Engineer: The target is a TNase-like domain-containing protein from Mesangiospermae, possibly a single domain of it: MGNALGFLYGHCCKPSAAGVAYELHTIPVDARGVVDGDGVNVYVSTSDPRESRLVPQEVQITVTERSEARARRDYDQADALRQSIADAGYRFIKVQNEEVLARKYRIRLRGIDAPEGDMPYGKEAKEELAKIVQGKCLRVLVYEEDQYGRCVGDIYCNGIFVQKVMLKKGMAWHYTAYDQRPEFAKWERNARAKRLGLWASANPEKPWDWRKKNRREGR

The starting minibinder has 67 residues: SEIFEEVAARAKKLLFIVLGKKGISDETTEKYWEEAYKQLKENEKKGRMIPLHKQVKKILKAIEENQ

Modelled complex:
């Protein structure tokens, strides 16, 4: 099921009985982090103890040294230390006029496949995902990591299952190669019957067929 | 909670490493830790989680002001 490094972010190695490897609770999503209709980059604050306990000691020391360098106005050293922190996967993000140390996670929405940016409805799918998640904290149930280092997960926004909304609005296909949930198929069929989004077209080309013709990587 | 105590233990370890590099004795560091732990516990009661690096920064600033 998972790749060889299925817990690369240092989370607990034992998945739950439902197959969830771990959960993420994000800071509000920046709309610029929405990559396309099935991909979003999120940050988890290390103010959350569940994330804080995962921060390597070396990173904590480097953050302290950076703070000291800034206090003595050694901005060249502070910038070098910031780069070391970034290399470890952490960034300083300003939230409500307060700087927080946060970890980046790349999320792939489990069970759906959205049109590519160049495809019909590619921009619409991206915009719909951004409309749902922009400025909101997400709960992400991570099942595995894919070959590109993305967390494959189910995402919830204020209790609303985001994959459900994307399918019901005709912004994505049910990705049957990797997902057998009957409710996904039902939501897709409903959107198709109503000719919503993608289904306004009589025969929309599927993303995986489009990718074969155009030889795009990473989707 | 169990997570709180794990985070507190990591904070203590970080403090000893940072102050040890500055030549501050373990005895003196323990005194600063006792006060920091009280603050962490009080923040936990209020539902506040202060990042470890900010707590250490506060302690370092207090040391400079006492010298």
């Amino acid at each position: 099921m998972g790749n060889a490094l299925g817990f690369l972010y240092g989370h607990c190695c034992k998945p739950s009985a439902a197959g969830v490897a771990y959960e993420l609770h994000t800071i509000p999503v920046d709309a610029r982090g929405v990559v396309d209709g099935d991909g979003v980059n999120v940050y988890v604050s290390t103010s959350d103890p569940r994330e804080s306990r995962l921060v390597p000691q070396e990173v904590q020391i480097t953050v302290t040294e950076r703070s000291e360098a800034r206090a003595r106005r050694d901005y060249d050293q502070a910038d070098a230390l910031r780069q070391s922190i970034a290399d470890a996967g952490y960034r300083f993000i300003k939230v409500q006029n307060e700087e927080v140390l946060a970890r980046k996670y790349r999320i792939r929405l489990r069970g759906i496949d959205a049109p590519e940016g160049d495809m019909p409805y590619g921009k619409e799918a991206k915009e719909e995902l951004a409309k749902i998640v922009q400025g909101k904290c997400l709960r992400v149930l991570v099942y595995e990591e894919d070959q590109y280092g993305r967390c494959v997960g189910d995402i919830y926004c204020n209790g609303i299952f985001v994959q459900k909304v994307m399918l019901k609005k005709g912004m994505a296909w049910h990705y049957t190669a990797y997902d057998q949930r009957p409710e996904f198929a039902k939501w897709e069929r409903n959107a198709r019957a109503k000719r919503l989004g993608l289904w306004a077209s009589a025969n929309p080309e599927k993303p995986w067929d489009w990718r074969k013709k155009n030889r795009r990587e990473g989707r | 909670s169990e997570i709180f105590e794990e985070v507190a233990a990591r904070a203590k370890k970080l403090l000893f490493i940072v102050l040890g590099k500055k030549g501050i004795s373990d005895e003196t560091t323990e005194k600063y830790w006792e006060e920091a732990y009280k603050q962490l516990k009080e923040n936990e009661k209020k539902g506040r989680m202060i990042p470890l690096h900010k707590q250490v920064k506060k302690i370092l600033k207090a040391i400079e002001e006492n010298q």

Where do they meet?

Analyst: Mostly along a largely helical stretch of the target from Thr46 to Glu68, with nearby strand residues including Glu98 and Glu99. The binder uses its first and third helices and the loop leading into the third. Every structure and outcome here comes from a prediction model, and no binding has been measured.

Engineer: With the starting design as the reference, is Lys54Arg a downgrade?

Analyst: No, it is predicted to be a lateral move. In the binder's third helix, either side chain forms a salt bridge with target Glu98 and a hydrogen bond to the backbone of Glu99. Arginine seems to do the same job, and lysine stays.

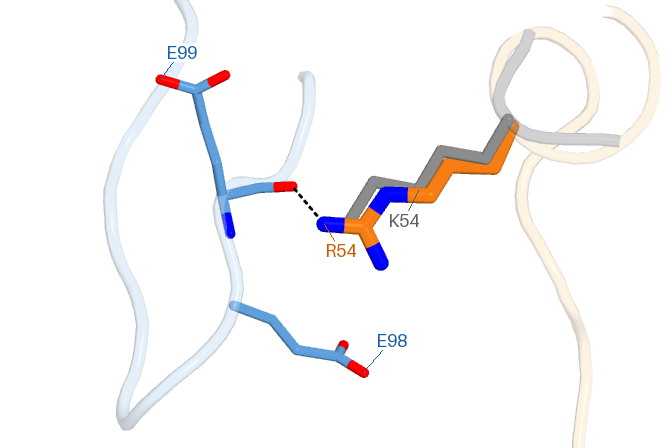
Lys54Arg beside target Glu98 and Glu99, with the old side chain gray, the new one orange and target residues blue. Throughout, dashed lines are the polar contacts of just the one model drawn; the text goes by what most predictions agree on, which may be fewer bonds.

Engineer: Say we put Glu6Gln into the first helix. Gain, loss, or no real change?

Analyst: A predicted loss. Binder Glu6 lies against target Arg53 and forms a salt bridge with it, while the glutamine variant has no reliable placement. Glutamine is similar in size but neutral, which suggests the charge matters. Glu6 stays.

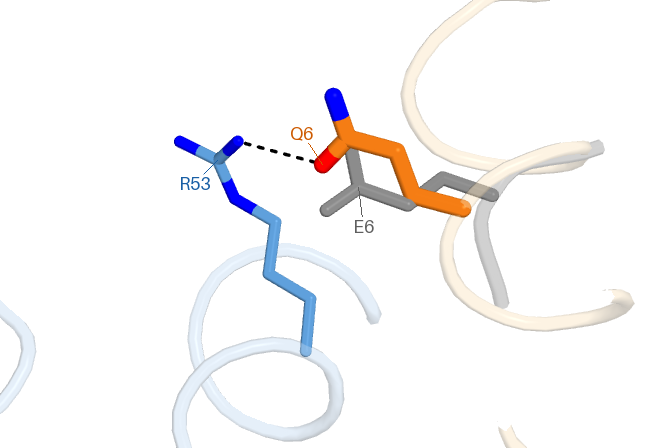
Glu6Gln beside target Arg53.

Engineer: Can I order Met49Phe without worrying about losing binding?

Analyst: Yes, predicted binding improves greatly. In the binder's loop, methionine touches only target Pro49, whereas phenylalanine also reaches Ser47, Asp48 and Ser52. Its broad, flat ring probably covers this patch better than a flexible chain. Binder Arg10 stops resting against target Arg53, but this becomes the reference.

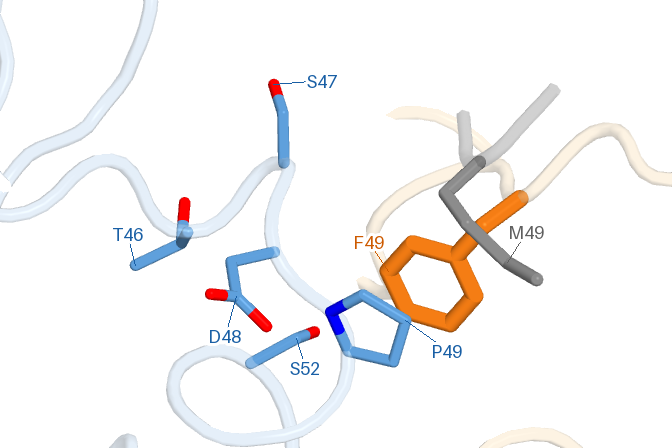
Met49Phe with target Ser47, Asp48, Pro49 and Ser52.

Engineer: Should Ile3Leu count as a downgrade from that reference?

Analyst: No, the prediction is about level. Isoleucine, early in the first helix, touches target Pro49, and leucine adds Arg50 and Arg53. The wider contact brings no clear benefit, so the binder keeps Ile3.

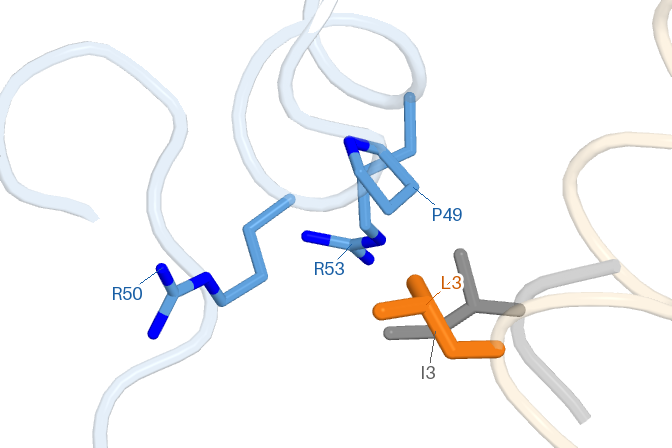
Ile3Leu with target Pro49, Arg50 and Arg53.

Engineer: Suppose the next step is His53Leu. Does binding rise, fall or hold?

Analyst: It falls sharply in the model. Binder His53, in the third helix, sits against target Val63 and Leu101, and with leucine the complex becomes uncertain. Although those neighbours are hydrophobic, histidine's flat shape or polar nitrogens may supply something leucine lacks. Histidine stays.

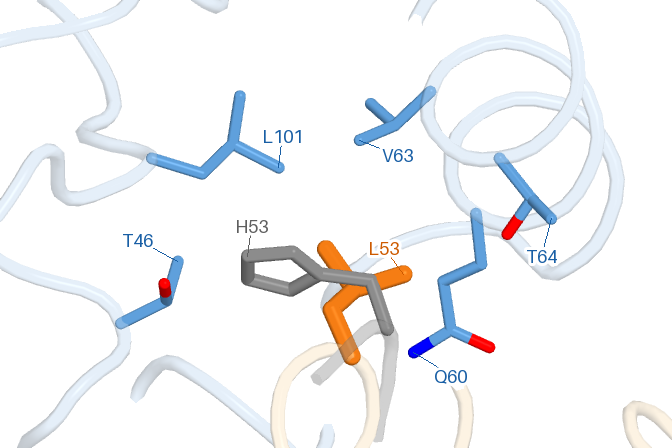
His53Leu with target Gln60, Val63, Thr64 and Leu101.

Engineer: Is Val18Ala safe to order?

Analyst: No, expect a large drop. Val18, in the binder's first helix, meets target Thr64, and the alanine variant cannot be placed with confidence. Trimming the branched side chain probably removes useful packing, so valine is retained.

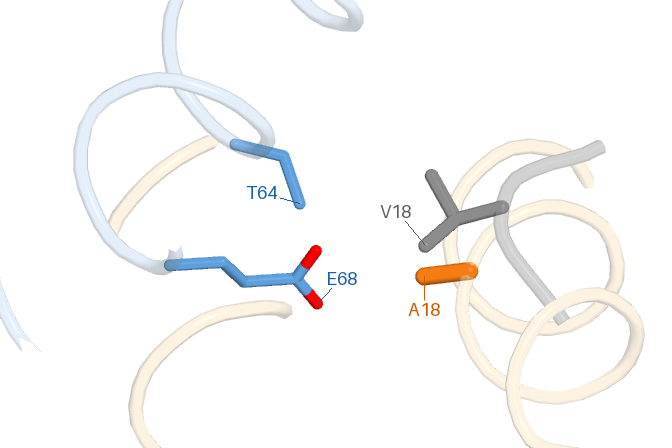
Val18Ala with target Thr64 and Glu68.

Engineer: Would Arg10His be a step down?

Analyst: No, a sideways move as computed. From the first helix, arginine hydrogen bonds to the backbone of target Arg53 and Val55. Histidine gives up those bonds and leans against Arg53, perhaps an even trade. The reference is unchanged.

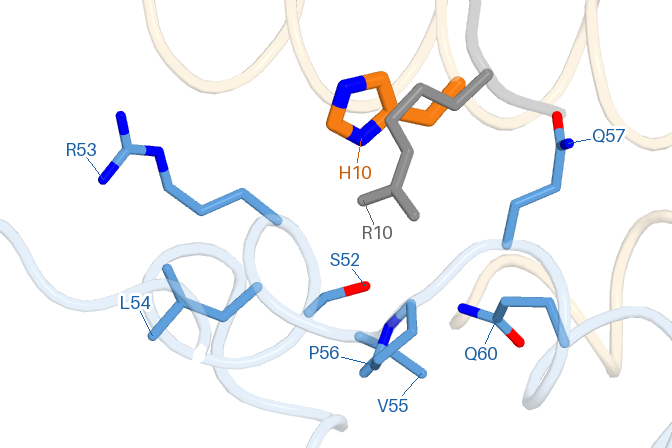
Arg10His with target Arg53, Val55 and their neighbours.

Engineer: Say we engineer in Phe49Asp. Gain, loss, or neither?

Analyst: A large predicted loss. The ring's coverage of target Ser47, Asp48, Pro49 and Ser52 gives way to an uncertain arrangement. Aspartate offers little nonpolar surface, and its charge may be unwelcome near target Asp48. Phenylalanine stays.

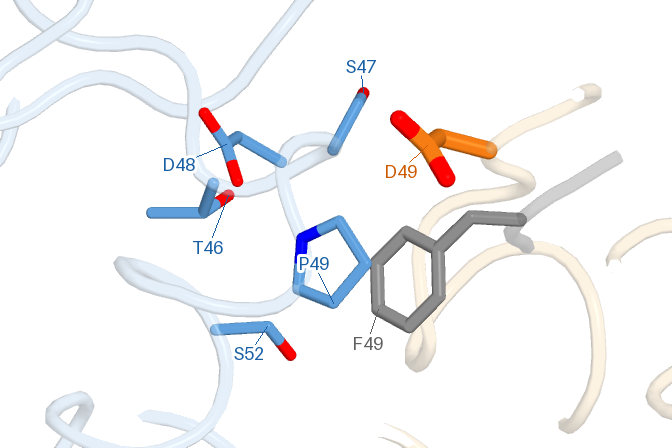
Phe49Asp with target Ser47, Asp48, Pro49 and Ser52.

Engineer: Could I use Phe49Leu without losing binding?

Analyst: No, predicted binding drops steeply. Of the ring's partners, leucine keeps only target Pro49. Binder Arg10 also trades its backbone hydrogen bond to target Arg53 for packing. Hydrophobicity alone appears insufficient in this loop, and the edit is dropped.

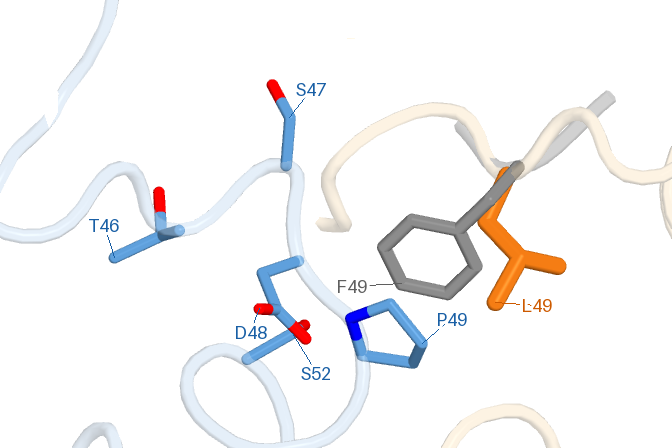
Phe49Leu with target Pro49 and the surrounding residues.

Engineer: Is Arg10Gln a downgrade from the reference?

Analyst: No, a predicted upgrade. Glutamine loses arginine's hydrogen bond to the backbone of target Val55, but keeps the one to Arg53 and also nestles against that residue. The shorter, neutral amide may fit better beside a positively charged arginine. The reference now carries Met49Phe + Arg10Gln.

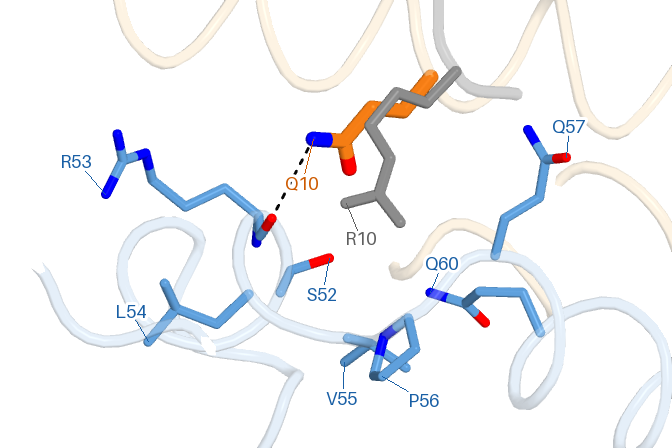
Arg10Gln with target Ser52, Arg53 and Val55.

Engineer: What about Val7Trp: gain, loss, or no real change?

Analyst: A heavy loss in the prediction. Val7, in the binder's first helix, touches target Arg53, and tryptophan leaves the model without a dependable binding arrangement. The bulky ring may simply have no room. Valine remains.

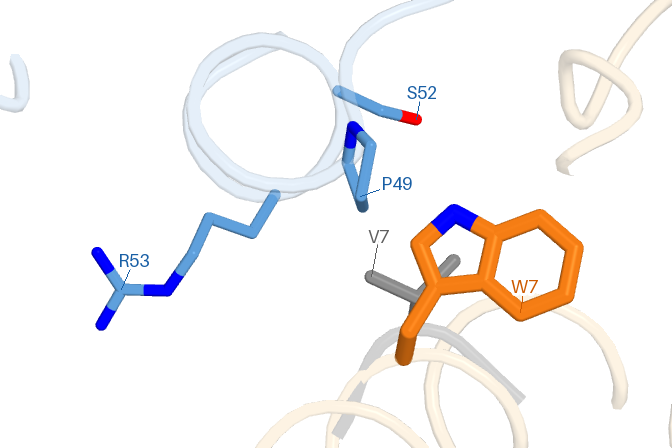
Val7Trp laid onto the earlier design's pose, with target Pro49, Ser52 and Arg53.

Engineer: Can I order Phe49Asn and count on keeping binding?

Analyst: No, binding is expected to fall. Asparagine holds on to target Pro49 but loses Ser47, Asp48 and Ser52. Elsewhere, binder Val7 gains target Pro49, and binder His53 loses target Leu101. A small polar group seems unable to replace the ring, which stays.

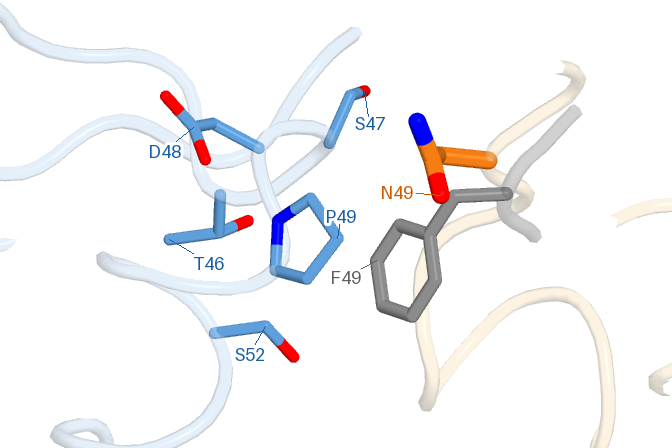
Phe49Asn with target Ser47, Asp48, Pro49 and Ser52.

Engineer: Should we consider Phe4Tyr a downgrade?

Analyst: No, it is modelled as an upgrade. Phe4, in the binder's first helix, has no consistent target contact, while tyrosine settles against target Pro49. Binder Ile3 gains target Arg50, and binder Val7 gains target Ser52. Meanwhile binder Phe49 loses target Asp48, and binder His53 loses target Leu101. No hydrogen bond to the target appears for the added hydroxyl, so a small shift in seating may explain the benefit. Tyr4 joins the reference.

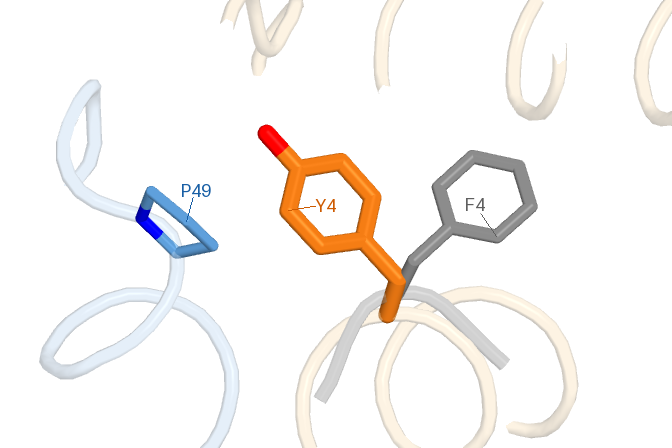
Phe4Tyr beside target Pro49.

Engineer: Say we add Phe49Ile. Is binding better, worse or the same?

Analyst: Worse, as predicted. Isoleucine keeps target Ser47 and Ser52 but loses Pro49. Binder Val7 loses target Ser52, and binder Ile17 loses target Gln57 and Ile61. New contacts, from binder Leu14 to target Gln57 and binder His53 to target Thr64 and Ser67, apparently fail to compensate. Phenylalanine is kept, its advantage probably being that it spans the proline and serines together.

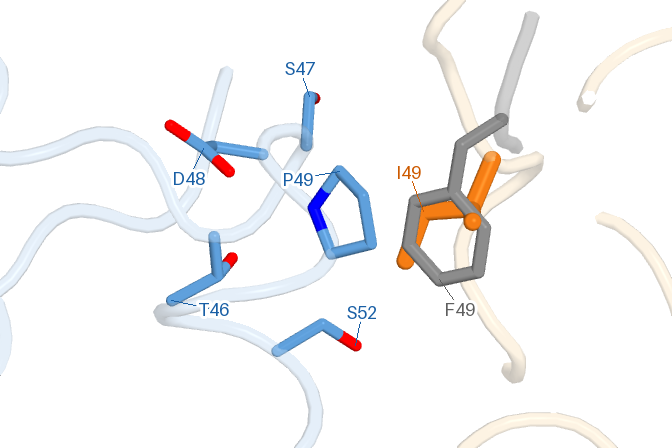
Phe49Ile with target Ser47, Pro49 and Ser52.

Engineer: Can I order Lys21Arg without giving up binding?

Analyst: Yes, predicted binding holds steady. Either residue reaches from the first helix to form a salt bridge with target Glu65, so charge seems to matter more than shape here. The reference keeps lysine.

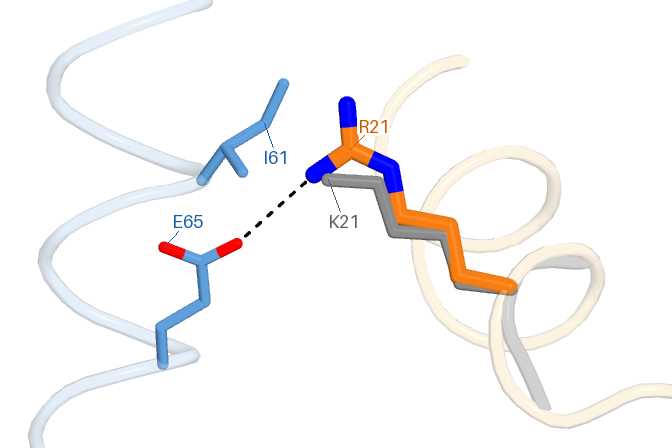
Lys21Arg with target Ile61 and Glu65.

Engineer: Does Gln10Leu count as a downgrade?

Analyst: Yes, a large one in the model. Glutamine both touches target Arg53 and hydrogen bonds to its backbone, whereas the leucine variant's placement is unresolved. Histidine is tolerated in an earlier step without that bond, so the problem may be leucine's lack of polarity or its branched shape. Glutamine stays.

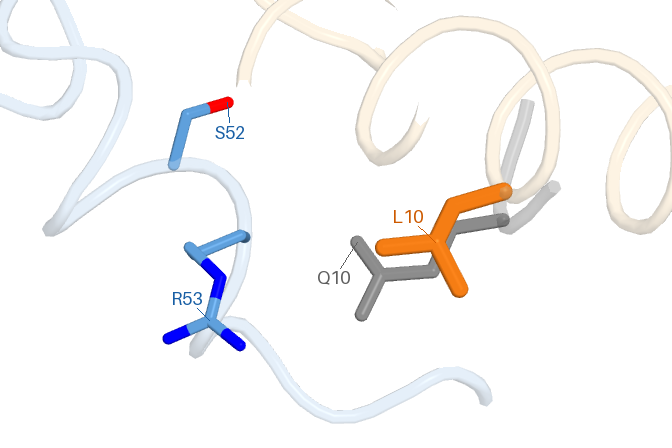
Gln10Leu with target Ser52 and Arg53.

Engineer: Say we put Lys54Arg into the current reference. Gain, loss, or no real change?

Analyst: A predicted loss. Arginine now only rests against target Glu98, without lysine's salt bridge or its hydrogen bond to the Glu99 backbone. Binder Val7 also loses target Ser52. The same edit is neutral in the starting design, so the intervening edits may have altered the geometry here. Lysine is retained.

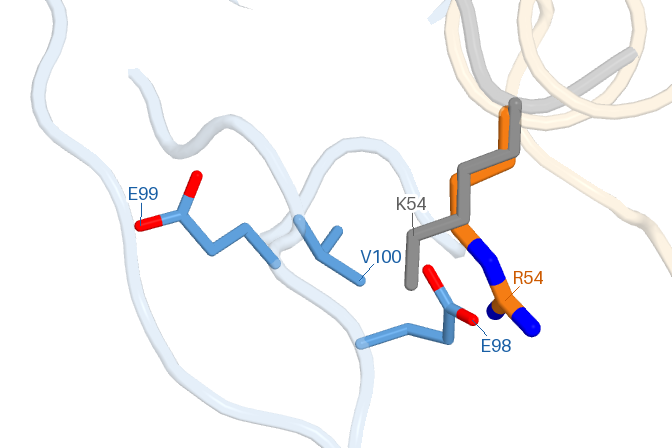
Lys54Arg with target Glu98, Glu99 and Val100.

Engineer: Which design comes out best overall?

Analyst: Phe4Tyr + Arg10Gln + Met49Phe, which has a confidently modelled interface and is predicted to be far better than the start: SEIYEEVAAQAKKLLFIVLGKKGISDETTEKYWEEAYKQLKENEKKGRFIPLHKQVKKILKAIEENQ

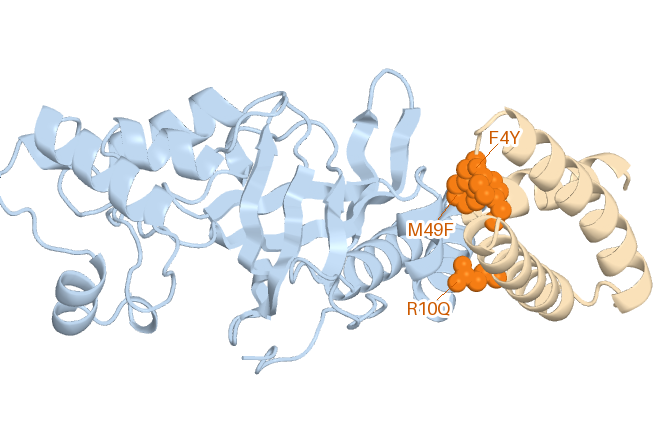
The final complex, with the target pale blue, the binder pale orange and the side chains from Phe4Tyr + Arg10Gln + Met49Phe as orange spheres.

Engineer: So what does this target want from a binder?

Analyst: The predictions favor aromatic rings around target Pro49, with phenylalanine at binder position 49 and tyrosine at 4. Around target Arg53, they favor a negative charge at binder position 6, compact valine at 7 and a polar residue at 10, with glutamine the best of those tried. Binder position 3 accepts isoleucine or leucine.

Further along, they favor binder Val18 against target Thr64 and binder His53 against target Val63. Binder Leu14 and Ile17 add packing around target Ile61, though no edit tests them. Positive charges meet the target's glutamates: lysine or arginine at binder position 21 for Glu65, the untested Lys22 for Glu68, and preferably lysine at 54 for Glu98.

On the binder, the predictions argue against aliphatic or small polar residues at 49, neutralizing position 6, tryptophan at 7, alanine at 18, and leucine at 10 or 53. They also suggest rechecking even a conservative swap once other positions have changed.